# An antibody against CsgE: a tour of the interface

An arginine stands out at this site, projecting from a target loop into a cluster of acidic antibody side chains. The target is CsgE, a curli production assembly/transport component from Prolixibacteraceae, possibly represented here by a single domain. The binder is an antibody Fv, numbered sequentially along each chain. Every structure and change in binding described here is a prediction, not a measurement.

Target sequence: MEIEIDGLLVDDTKTKTGKDFYDLFYGSWEAPKDAKNFTITISEKPFRLSSTLIVVSINDTPVYQSVLQPRQDIVEGLSQDAISTTQSYLANYEEIMKQLNGDDMAGSGIF

Starting design: VH: EVQLLESGGGLVQPGGSLRLSCAASGFTLSSFTMSWVRQAPGKGLEWVSAIKIPGLFKYYADSVKGRFTISRDNSKNTLYLQMNSLRAEDTAVYYCAKKDAVELYWGQGTLVTVSS VL: DIQMTQSPSSLSASVGDRVTITCRASQSIYDLLNWYQQKPGKAPKLLIYAASNLESGVPSRFSGSGSGTDFTLTISSLQPEDFATYYCQQFRKQHKLTFGQGTKVEIK

The two are predicted to dock like this:
């Protein structure tokens, strides 16, 4: 039985502020009890000339993006929002995969 | 390079229906959250609806819930808003918008007038 | 839901005046607030993103400040082309955007 990647969290950040975001995310992130083959990647993208986006992806799908600022209170708030968003996405993940694997791709839910 | 072109607006009586279209170019519509925002004459901006990646999450303002349906056709790179049971208060310019991480990129809008 | 309240709803000012517009969020949005300018018949144009960052091509007389719940847009010396309606917009709740009611800046 091969179980190599269950809740893998990848640090692909480039800056001090991005690393701080990653560390806060990692410190509060709990891997789901039922290991599924998913990877969470935390990365940075240039945005405008002087700004940076922090990006959280599940299996290369961005689920959270925001503007990263070098202030502790903002980095803490963004990491908390990112954790909540990522957990919510994973809670719906199997339903999303069922719909993509053989069901109508037009979407059917109204929230 | 990003362009959004709304169409399908017009005059309709209360209780009627219209379908708005938003043709996107310069980007793949299905890769972004797409929104409808409206503005009644002389009034402020009101968010109406959004469809979020991967297209299974659709959101509506309370004022339109149950009457409007957001959808997209990825083969035509086009966003839609089906508006049913129209009311006078739905009279507005309807903007299609692409959400990046920060801002909305806006189309030019299409006017919907609901009047007897 | 996050509600945005702008103040004032309108103001009259002369060319050269310093103009201040405020925006208050019903809960913290950190610095995740945009300011837009809208002229009649046109779509809104981004001025300031993330509370204080000036969008490319926007004159330096525009500035933004604030974080948490209280935000300010300032025009240091009002010009004729600045007579427009201004909107704040939060982007902390990324699927359910909300706008302030708008502030109309008119010629005195």
């Amino acid at each position: 039985m091969e179980i190599e990647i269950d809740g893998l969290l990848v640090d692909d950040t480039k800056t001090k502020t991005g690393k701080d975001f990653y560390d806060l995310f990692y410190g509060s992130w709990e891997a789901p009890k039922d290991a599924k083959n998913f990877t969470i990647t935390i990365s940075e993208k240039p945005f405008r000339l002087s700004s940076t986006l922090i990006v959280v992806s599940i299996n290369d799908t961005p689920v959270y993006q925001s503007v990263l600022q070098p202030r502790q209170d903002i980095v803490e708030g963004l990491s908390q929002d990112a954790i909540s968003t990522t957990q919510s996405y994973l809670a719906n993940y199997e339903e999303i995969m069922k719909q993509l694997n053989g069901d109508d791709m037009a979407g059917s839910g109204i929230f | 390079e990003v362009q959004l072109l709304e169409s399908g607006g017009g005059l309709v009586q209360p209780g009627g229906s219209l379908r708005l279209s938003c043709a996107a170019s310069g980007f793949t519509l299905s890769s972004f959250t797409m929104s409808w925002v409206r503005q009644a004459p002389g009034k402020g901006l009101e968010w109406v609806s959004a469809i979020k990646i991967p297209g299974l999450f659709k959101y509506y303002a309370d004022s339109v819930k149950g009457r409007f349906t957001i959808s997209r056709d990825n083969s035509k790179n086009t966003l839609y808003l089906q508006m049913n049971s129209l009311r006078a208060e739905d009279t507005a310019v309807y903007y299609c918008a692409k959400k990046d991480a920060v801002e909305l990129y806006w189309g030019q809008g299409t006017l919907v007038t609901v009047s007897s | 839901d996050i509600q945005m309240t702008q103040s004032p709803s309108s103001l009259s000012a002369s060319v050269g005046d310093r103009v201040t517009i405020t925006c208050r969020a019903s809960q913290s949005i950190y610095d995740l607030l945009n300011w837009y300018q809208q002229k009649p018949g046109k779509a809104p144009k981004l001025l300031i993103y993330a509370a204080s960052n000036l969008e490319s091509g926007v004159p330096s007389r525009f500035s933004g400040s604030g974080s948490g719940t209280d935000f300010t847009l300032t025009i240091s010396s009002l010009q004729p082309e600045d007579f427009a309606t201004y909107y704040c917009q939060q982007f902390r709740k990324q699927h359910k955007l909300t706008f302030g009611q708008g502030t109309k800046v008119e010629i005195k």

That arginine, Arg48, forms salt bridges with heavy-chain Asp100 and Glu103 and light-chain Glu55. Each variant is built from, and compared with, the best design so far.

## The Arg48 loop and the strands

What do heavy-chain Tyr105Asn and light-chain Glu55Asp do together? The variant scores level with the starting design, which stays. The pose shifts, but the shorter Asp55 keeps the salt bridge to target Arg48, and Asn105 gives up only a glancing contact with it. The charge may matter more than the side chain's length.

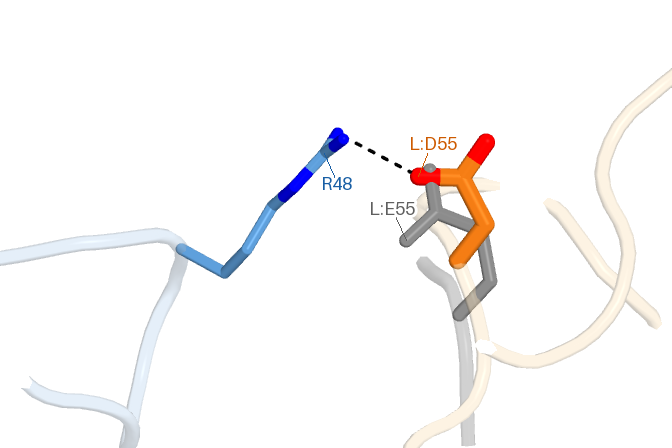
Light-chain Glu55Asp beside target Arg48, with the old side chain gray, the new one orange and target residues blue. These views use one predicted model apiece and draw its polar contacts as dashes; a bond that most other predictions lack is treated as absent in the text.

How does heavy-chain Ile53Phe, in CDR-H2, fare? It scores above the start and becomes the best design so far. Isoleucine only brushes Thr61 on a target strand, whereas the larger ring packs against it, probably filling spare room.

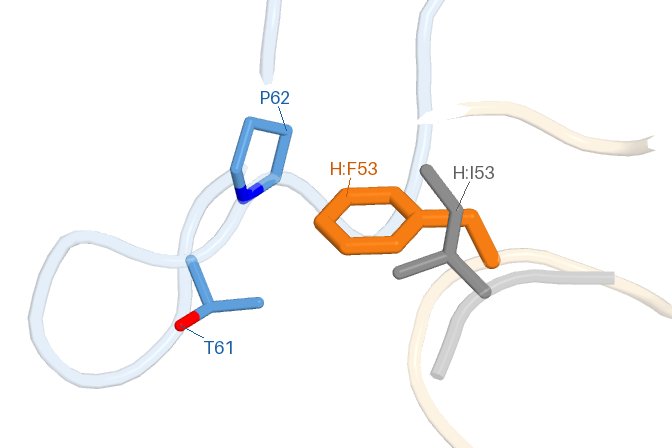
Heavy-chain Ile53Phe with target Thr61 and Pro62.

## The target's tail and the Ile74 helix

What about heavy-chain Tyr59Phe with light-chain Asp31Pro? This pair scores below the best design so far. Position 59 loses its packing on target Phe111. Pro31 touches target Gln69 and Ile74 but cannot make the aspartate's hydrogen bond to Gln69. Either loss could outweigh the packing gained elsewhere as the pose shifts.

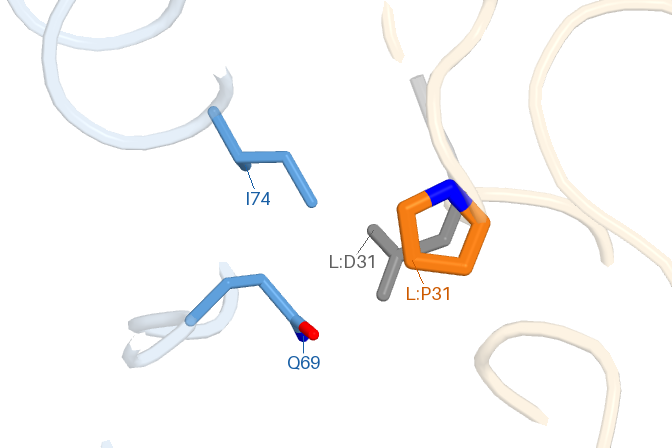
Light-chain Asp31Pro with target Gln69 and Ile74.

And heavy-chain Tyr59Asp with light-chain Tyr30Thr? The variant scores far below, with no reliable pose. Tyr59 normally rests on target Phe111, and Tyr30 on Ile74 and Gly77. Small polar replacements probably cannot cover those surfaces, though the two effects cannot be separated.

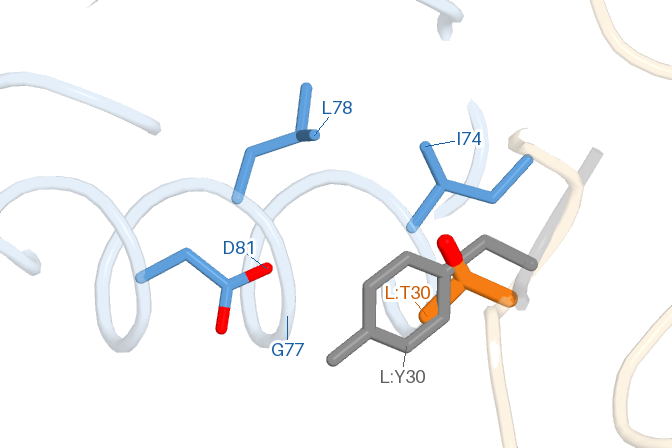
Light-chain Tyr30Thr with target Ile74, Gly77, Leu78 and Asp81.

Does light-chain Lys93Tyr, in CDR-L3, make a difference? It scores about even and is not kept. Neither side chain holds a steady target contact in this pose, although nearby light-chain Phe91 picks up packing on target Val67.

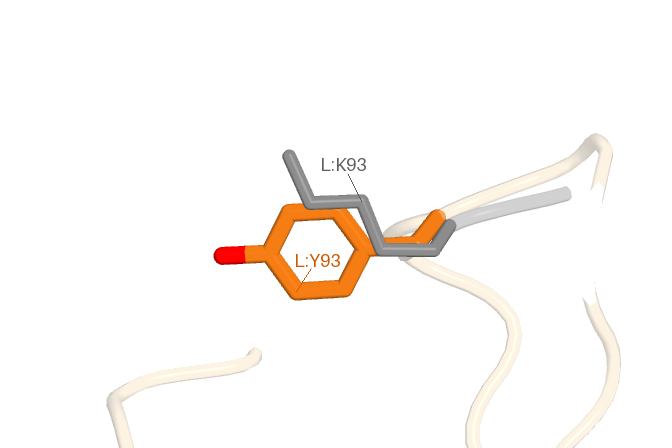
Light-chain Lys93Tyr, with no target residue close enough to be drawn.

## The heavy-chain loops, CDR-L1 and CDR-L3

What follows from heavy-chain Gly55Thr/Val102Leu? Together they score below the best design so far. Thr55 gains packing on target Ile96, and Leu102 keeps the valine's contacts with Phe47 and Val67. However, heavy-chain Ala101 comes away from target Leu53. The longer leucine may displace CDR-H3, but neither mutation is tested alone.

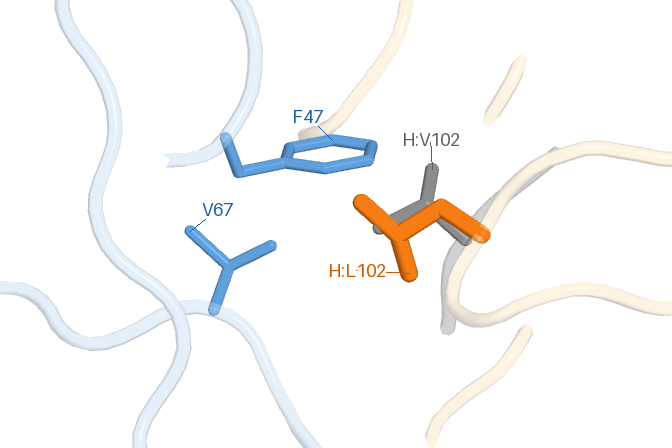
Heavy-chain Val102Leu with target Phe47 and Val67.

How does light-chain Leu32Phe/Arg92His do? It scores far below, and no convincing complex emerges. Leu32 only grazes target Ser66 and Leu78, while Arg92 forms a salt bridge with Asp81. Histidine, shorter and mostly uncharged, is unlikely to replace that bridge, and the ring at 32 may add crowding.

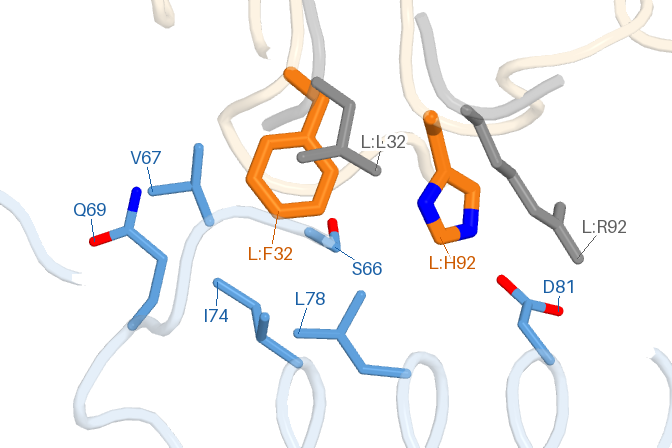
Light-chain Leu32Phe/Arg92His with target Ser66, Val67, Gln69, Ile74, Leu78 and Asp81.

What happens with heavy-chain Lys58Asn/Ala101Ser? This variant scores far below too, leaving the pose uncertain. Lys58 ordinarily makes a backbone-to-backbone hydrogen bond with target Phe111, and Ala101 packs on target Leu53. A serine hydroxyl may suit that nonpolar contact poorly, but asparagine could also contribute.

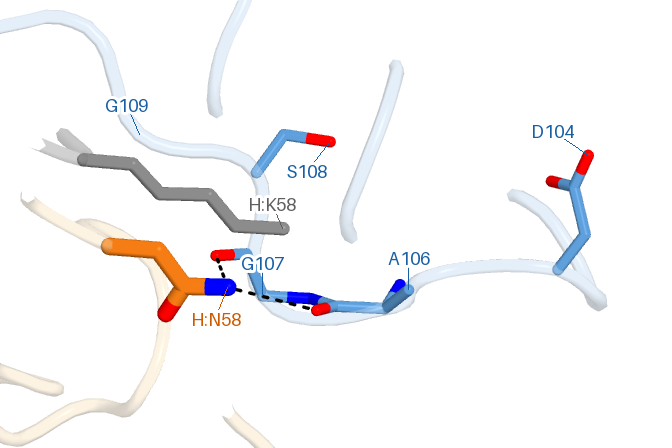
Heavy-chain Lys58Asn with target Asp104, Ala106, Gly107, Ser108 and Gly109.

What of heavy-chain Lys58Val with light-chain Glu55Asp? The pair scores on a par with the best design so far, which stands. Val58 preserves the backbone bond to target Phe111, and Asp55 again bridges to Arg48. Lysine thus seems dispensable here, casting some suspicion on Ser101 in the previous variant, although valine and asparagine need not behave alike.

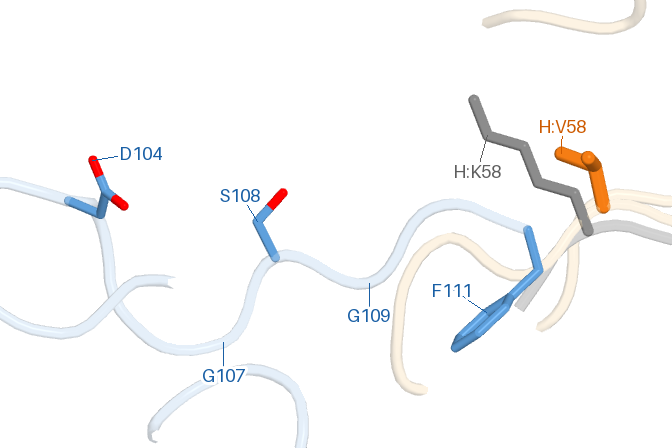
Heavy-chain Lys58Val with target Asp104, Gly107, Ser108, Gly109 and Phe111.

What does light-chain Leu32Phe do alone? It scores below the best design so far. The ring reaches target Ile74 and Leu78, but light-chain Asp31 loses Ile74, and light-chain Tyr49 loses both its packing on Phe47 and its hydrogen bond to Ser51. The bulk seems to disturb other contacts. The steeper fall with Arg92His suggests that mutation carries its own cost.

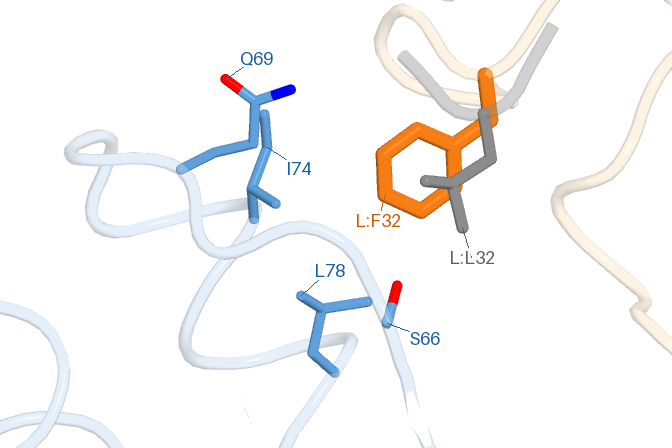
Light-chain Leu32Phe with target Ser66, Gln69, Ile74 and Leu78.

How about heavy-chain Val102Asn with light-chain Tyr30Phe? The result scores below the best design so far. Asn102 keeps target Val67 but loses Phe47, while Phe30 still packs on Ile74 and Gly77. A polar amide at a hydrophobic patch is a plausible cause, though the missing tyrosine hydroxyl may also count.

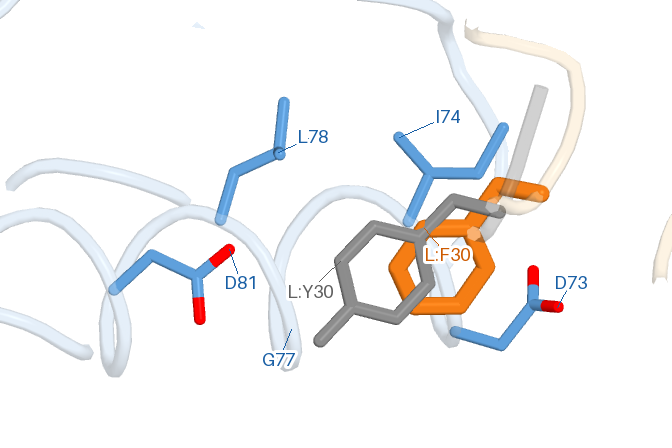
Light-chain Tyr30Phe with target Asp73, Ile74, Gly77, Leu78 and Asp81.

## CDR-L2 and the Ile96 helix

Does light-chain Asn53Tyr change things? It scores about the same and is set aside. Tyrosine packs on target Ser51 and Gln69, which asparagine hardly reaches. Covering these polar residues apparently adds little.

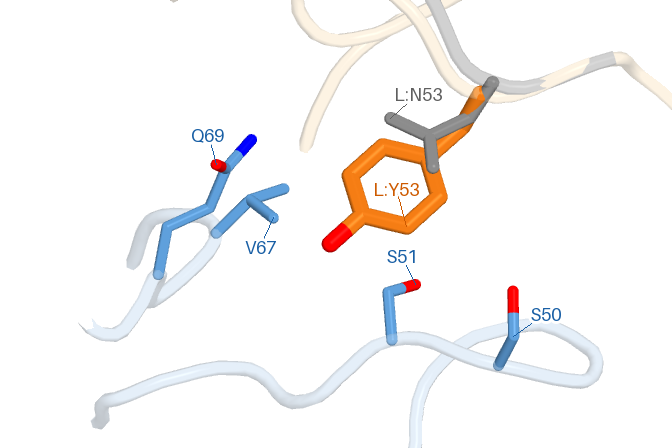
Light-chain Asn53Tyr with target Ser50, Ser51, Val67 and Gln69.

What comes of heavy-chain Gly55Leu with light-chain Lys93Tyr? The variant scores above the best design so far, and both mutations are carried forward. The pose shifts, and Leu55 packs on target Tyr89 and Ile96, on a helix that glycine merely skims. Tyr93 still has no steady contact and changed little alone, so the leucine's hydrophobic packing probably explains the gain.

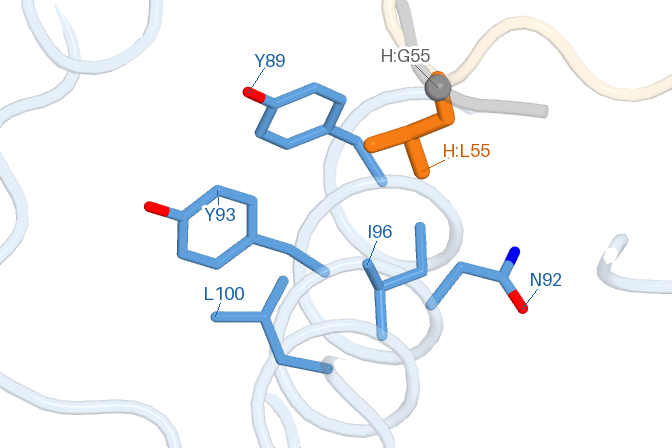
Heavy-chain Gly55Leu with target Tyr89, Asn92, Tyr93, Ile96 and Leu100.

How does light-chain Ala50Pro/His95Tyr turn out? It scores far below, without a trustworthy pose. Ala50 normally packs on target Val67, while His95 has no steady target contact. Proline may distort CDR-L2, or tyrosine may disturb CDR-L3, but the contacts cannot settle which.

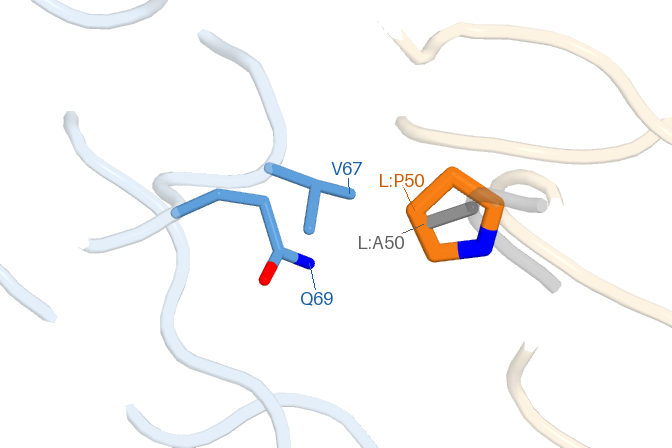
Light-chain Ala50Pro with target Val67 and Gln69.

What about heavy-chain Leu55Lys with light-chain Tyr49Ile? This combination scores below the best design so far. The charged Lys55 gives up target Tyr89 and Ile96. Ile49, in the framework, keeps Phe47 but loses the packing on Arg48 and Ser51 and the hydrogen bond to Ser51. The pose shifts, and heavy-chain Glu103 loses its salt bridge to Arg48. Both mutations remove contacts, so either could be responsible.

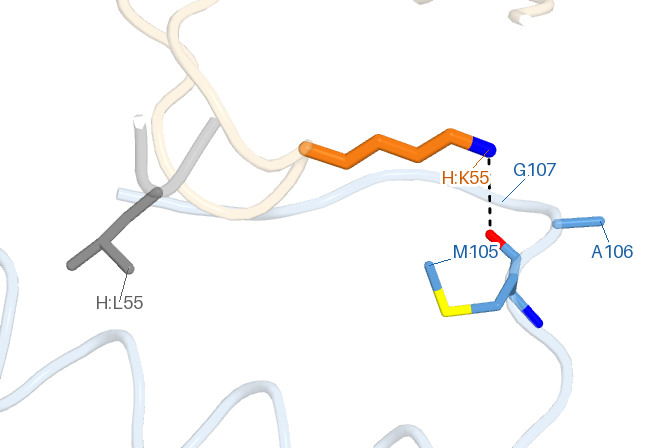
Heavy-chain Leu55Lys with target Met105, Ala106 and Gly107, the old binder laid onto the new pose.

## Where CDR-H2 and CDR-L3 meet the target

What is the effect of heavy-chain Phe57Tyr with light-chain Arg92Tyr? The variant scores far below, and its placement is unresolved. Phe57 ordinarily packs on target Asn92 and Ile96, where an added hydroxyl may not fit. Tyrosine at light-chain 92 cannot form the salt bridge to Asp81. Both variants that replace this arginine fall steeply, though each carries another mutation.

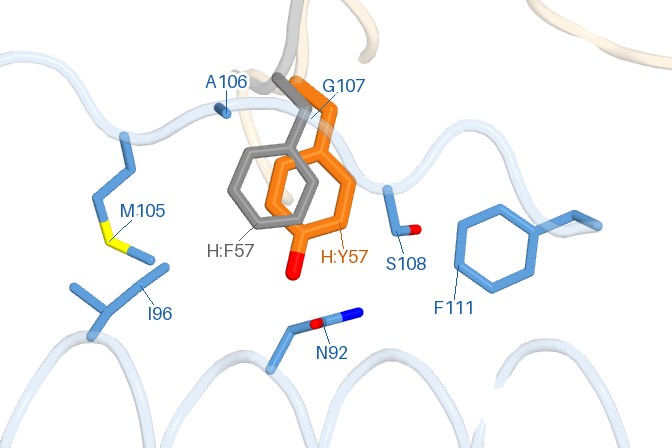
Heavy-chain Phe57Tyr, laid onto the earlier design's pose, with target Asn92, Ile96, Met105, Ala106, Gly107, Ser108 and Phe111.

How does light-chain Asn53Tyr/Gln94Gly fare? It scores above the best design so far and takes its place. Tyr53 again packs on target Ser51 and Gln69. Position 94 trades a hydrogen bond to the backbone of target Gln65 for a backbone-to-backbone bond with Phe111. Heavy-chain Trp47 and Ala50 now pack on Phe111, and heavy-chain Lys52 bonds to its backbone. Glycine probably makes room for the target's tail, since Asn53Tyr alone changed little, albeit in an earlier design.

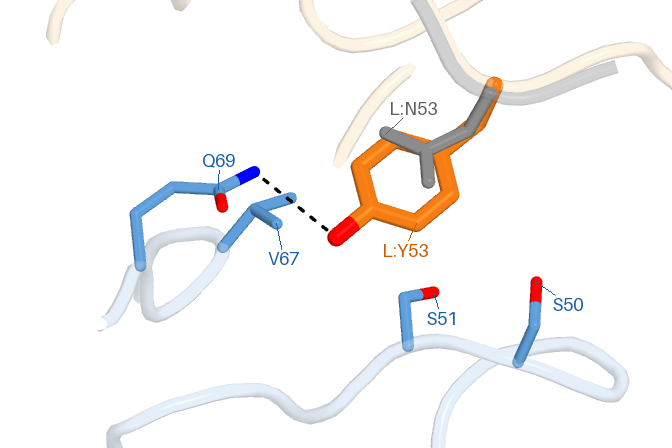
Light-chain Asn53Tyr with target Ser50, Ser51, Val67 and Gln69.

And heavy-chain Leu55Gly with light-chain Tyr93Phe? The pair scores far below the best design so far. Glycine surrenders the packing on target Tyr89 and Ile96. Tyr93 has by now joined the interface, packing on target Tyr64 and Thr85 and hydrogen-bonding to the backbone of Val63. Phenylalanine keeps that packing and adds Ile110 and Phe111, but loses the bond. Heavy-chain Trp47, Phe53 and Phe57 also lose contacts. Both mutations may contribute.

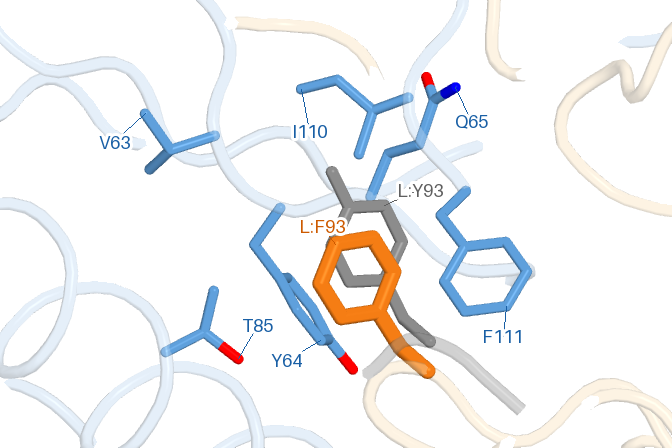
Light-chain Tyr93Phe with target Val63, Tyr64, Gln65, Thr85, Ile110 and Phe111.

## What this target wants

The best design overall carries heavy-chain Ile53Phe/Gly55Leu and light-chain Asn53Tyr/Lys93Tyr/Gln94Gly. It scores far above the start, with a confidently predicted interface.

Final design: VH: EVQLLESGGGLVQPGGSLRLSCAASGFTLSSFTMSWVRQAPGKGLEWVSAIKFPLLFKYYADSVKGRFTISRDNSKNTLYLQMNSLRAEDTAVYYCAKKDAVELYWGQGTLVTVSS VL: DIQMTQSPSSLSASVGDRVTITCRASQSIYDLLNWYQQKPGKAPKLLIYAASYLESGVPSRFSGSGSGTDFTLTISSLQPEDFATYYCQQFRYGHKLTFGQGTKVEIK

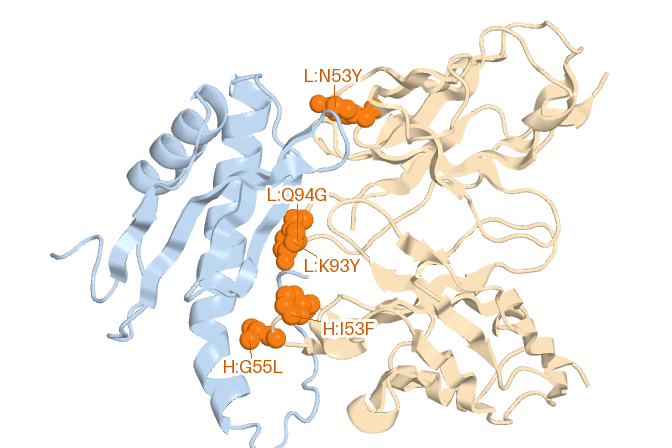
The final complex, with the target pale blue, the binder pale orange and side chains that differ from the start as orange spheres.

The predictions favor hydrophobic side chains on the heavy-chain loops: phenylalanine at 53 by target Thr61 and Pro62, leucine at 55 against Tyr89 and Ile96, and compact Ala101 and Val102 against Leu53 and Phe47. They also favor room for target Phe111, apparently opened by light-chain Gly94 and lined by heavy-chain Trp47, Ala50 and Tyr59.

Charges are best kept paired, with acids around target Arg48 (either glutamate or aspartate at light-chain 55) and light-chain Arg92 opposite Asp81. Tyrosines at light-chain 30, 49 and 93 each supply both packing and hydrogen bonding in the final model.

The predictions disfavor phenylalanine at light-chain 32. More tentatively, since the mutations come in pairs, they argue against proline at light-chain 31 or 50, polar residues at heavy-chain 101 or 102, glycine or lysine at heavy-chain 55, and giving up the interface tyrosines or light-chain Arg92.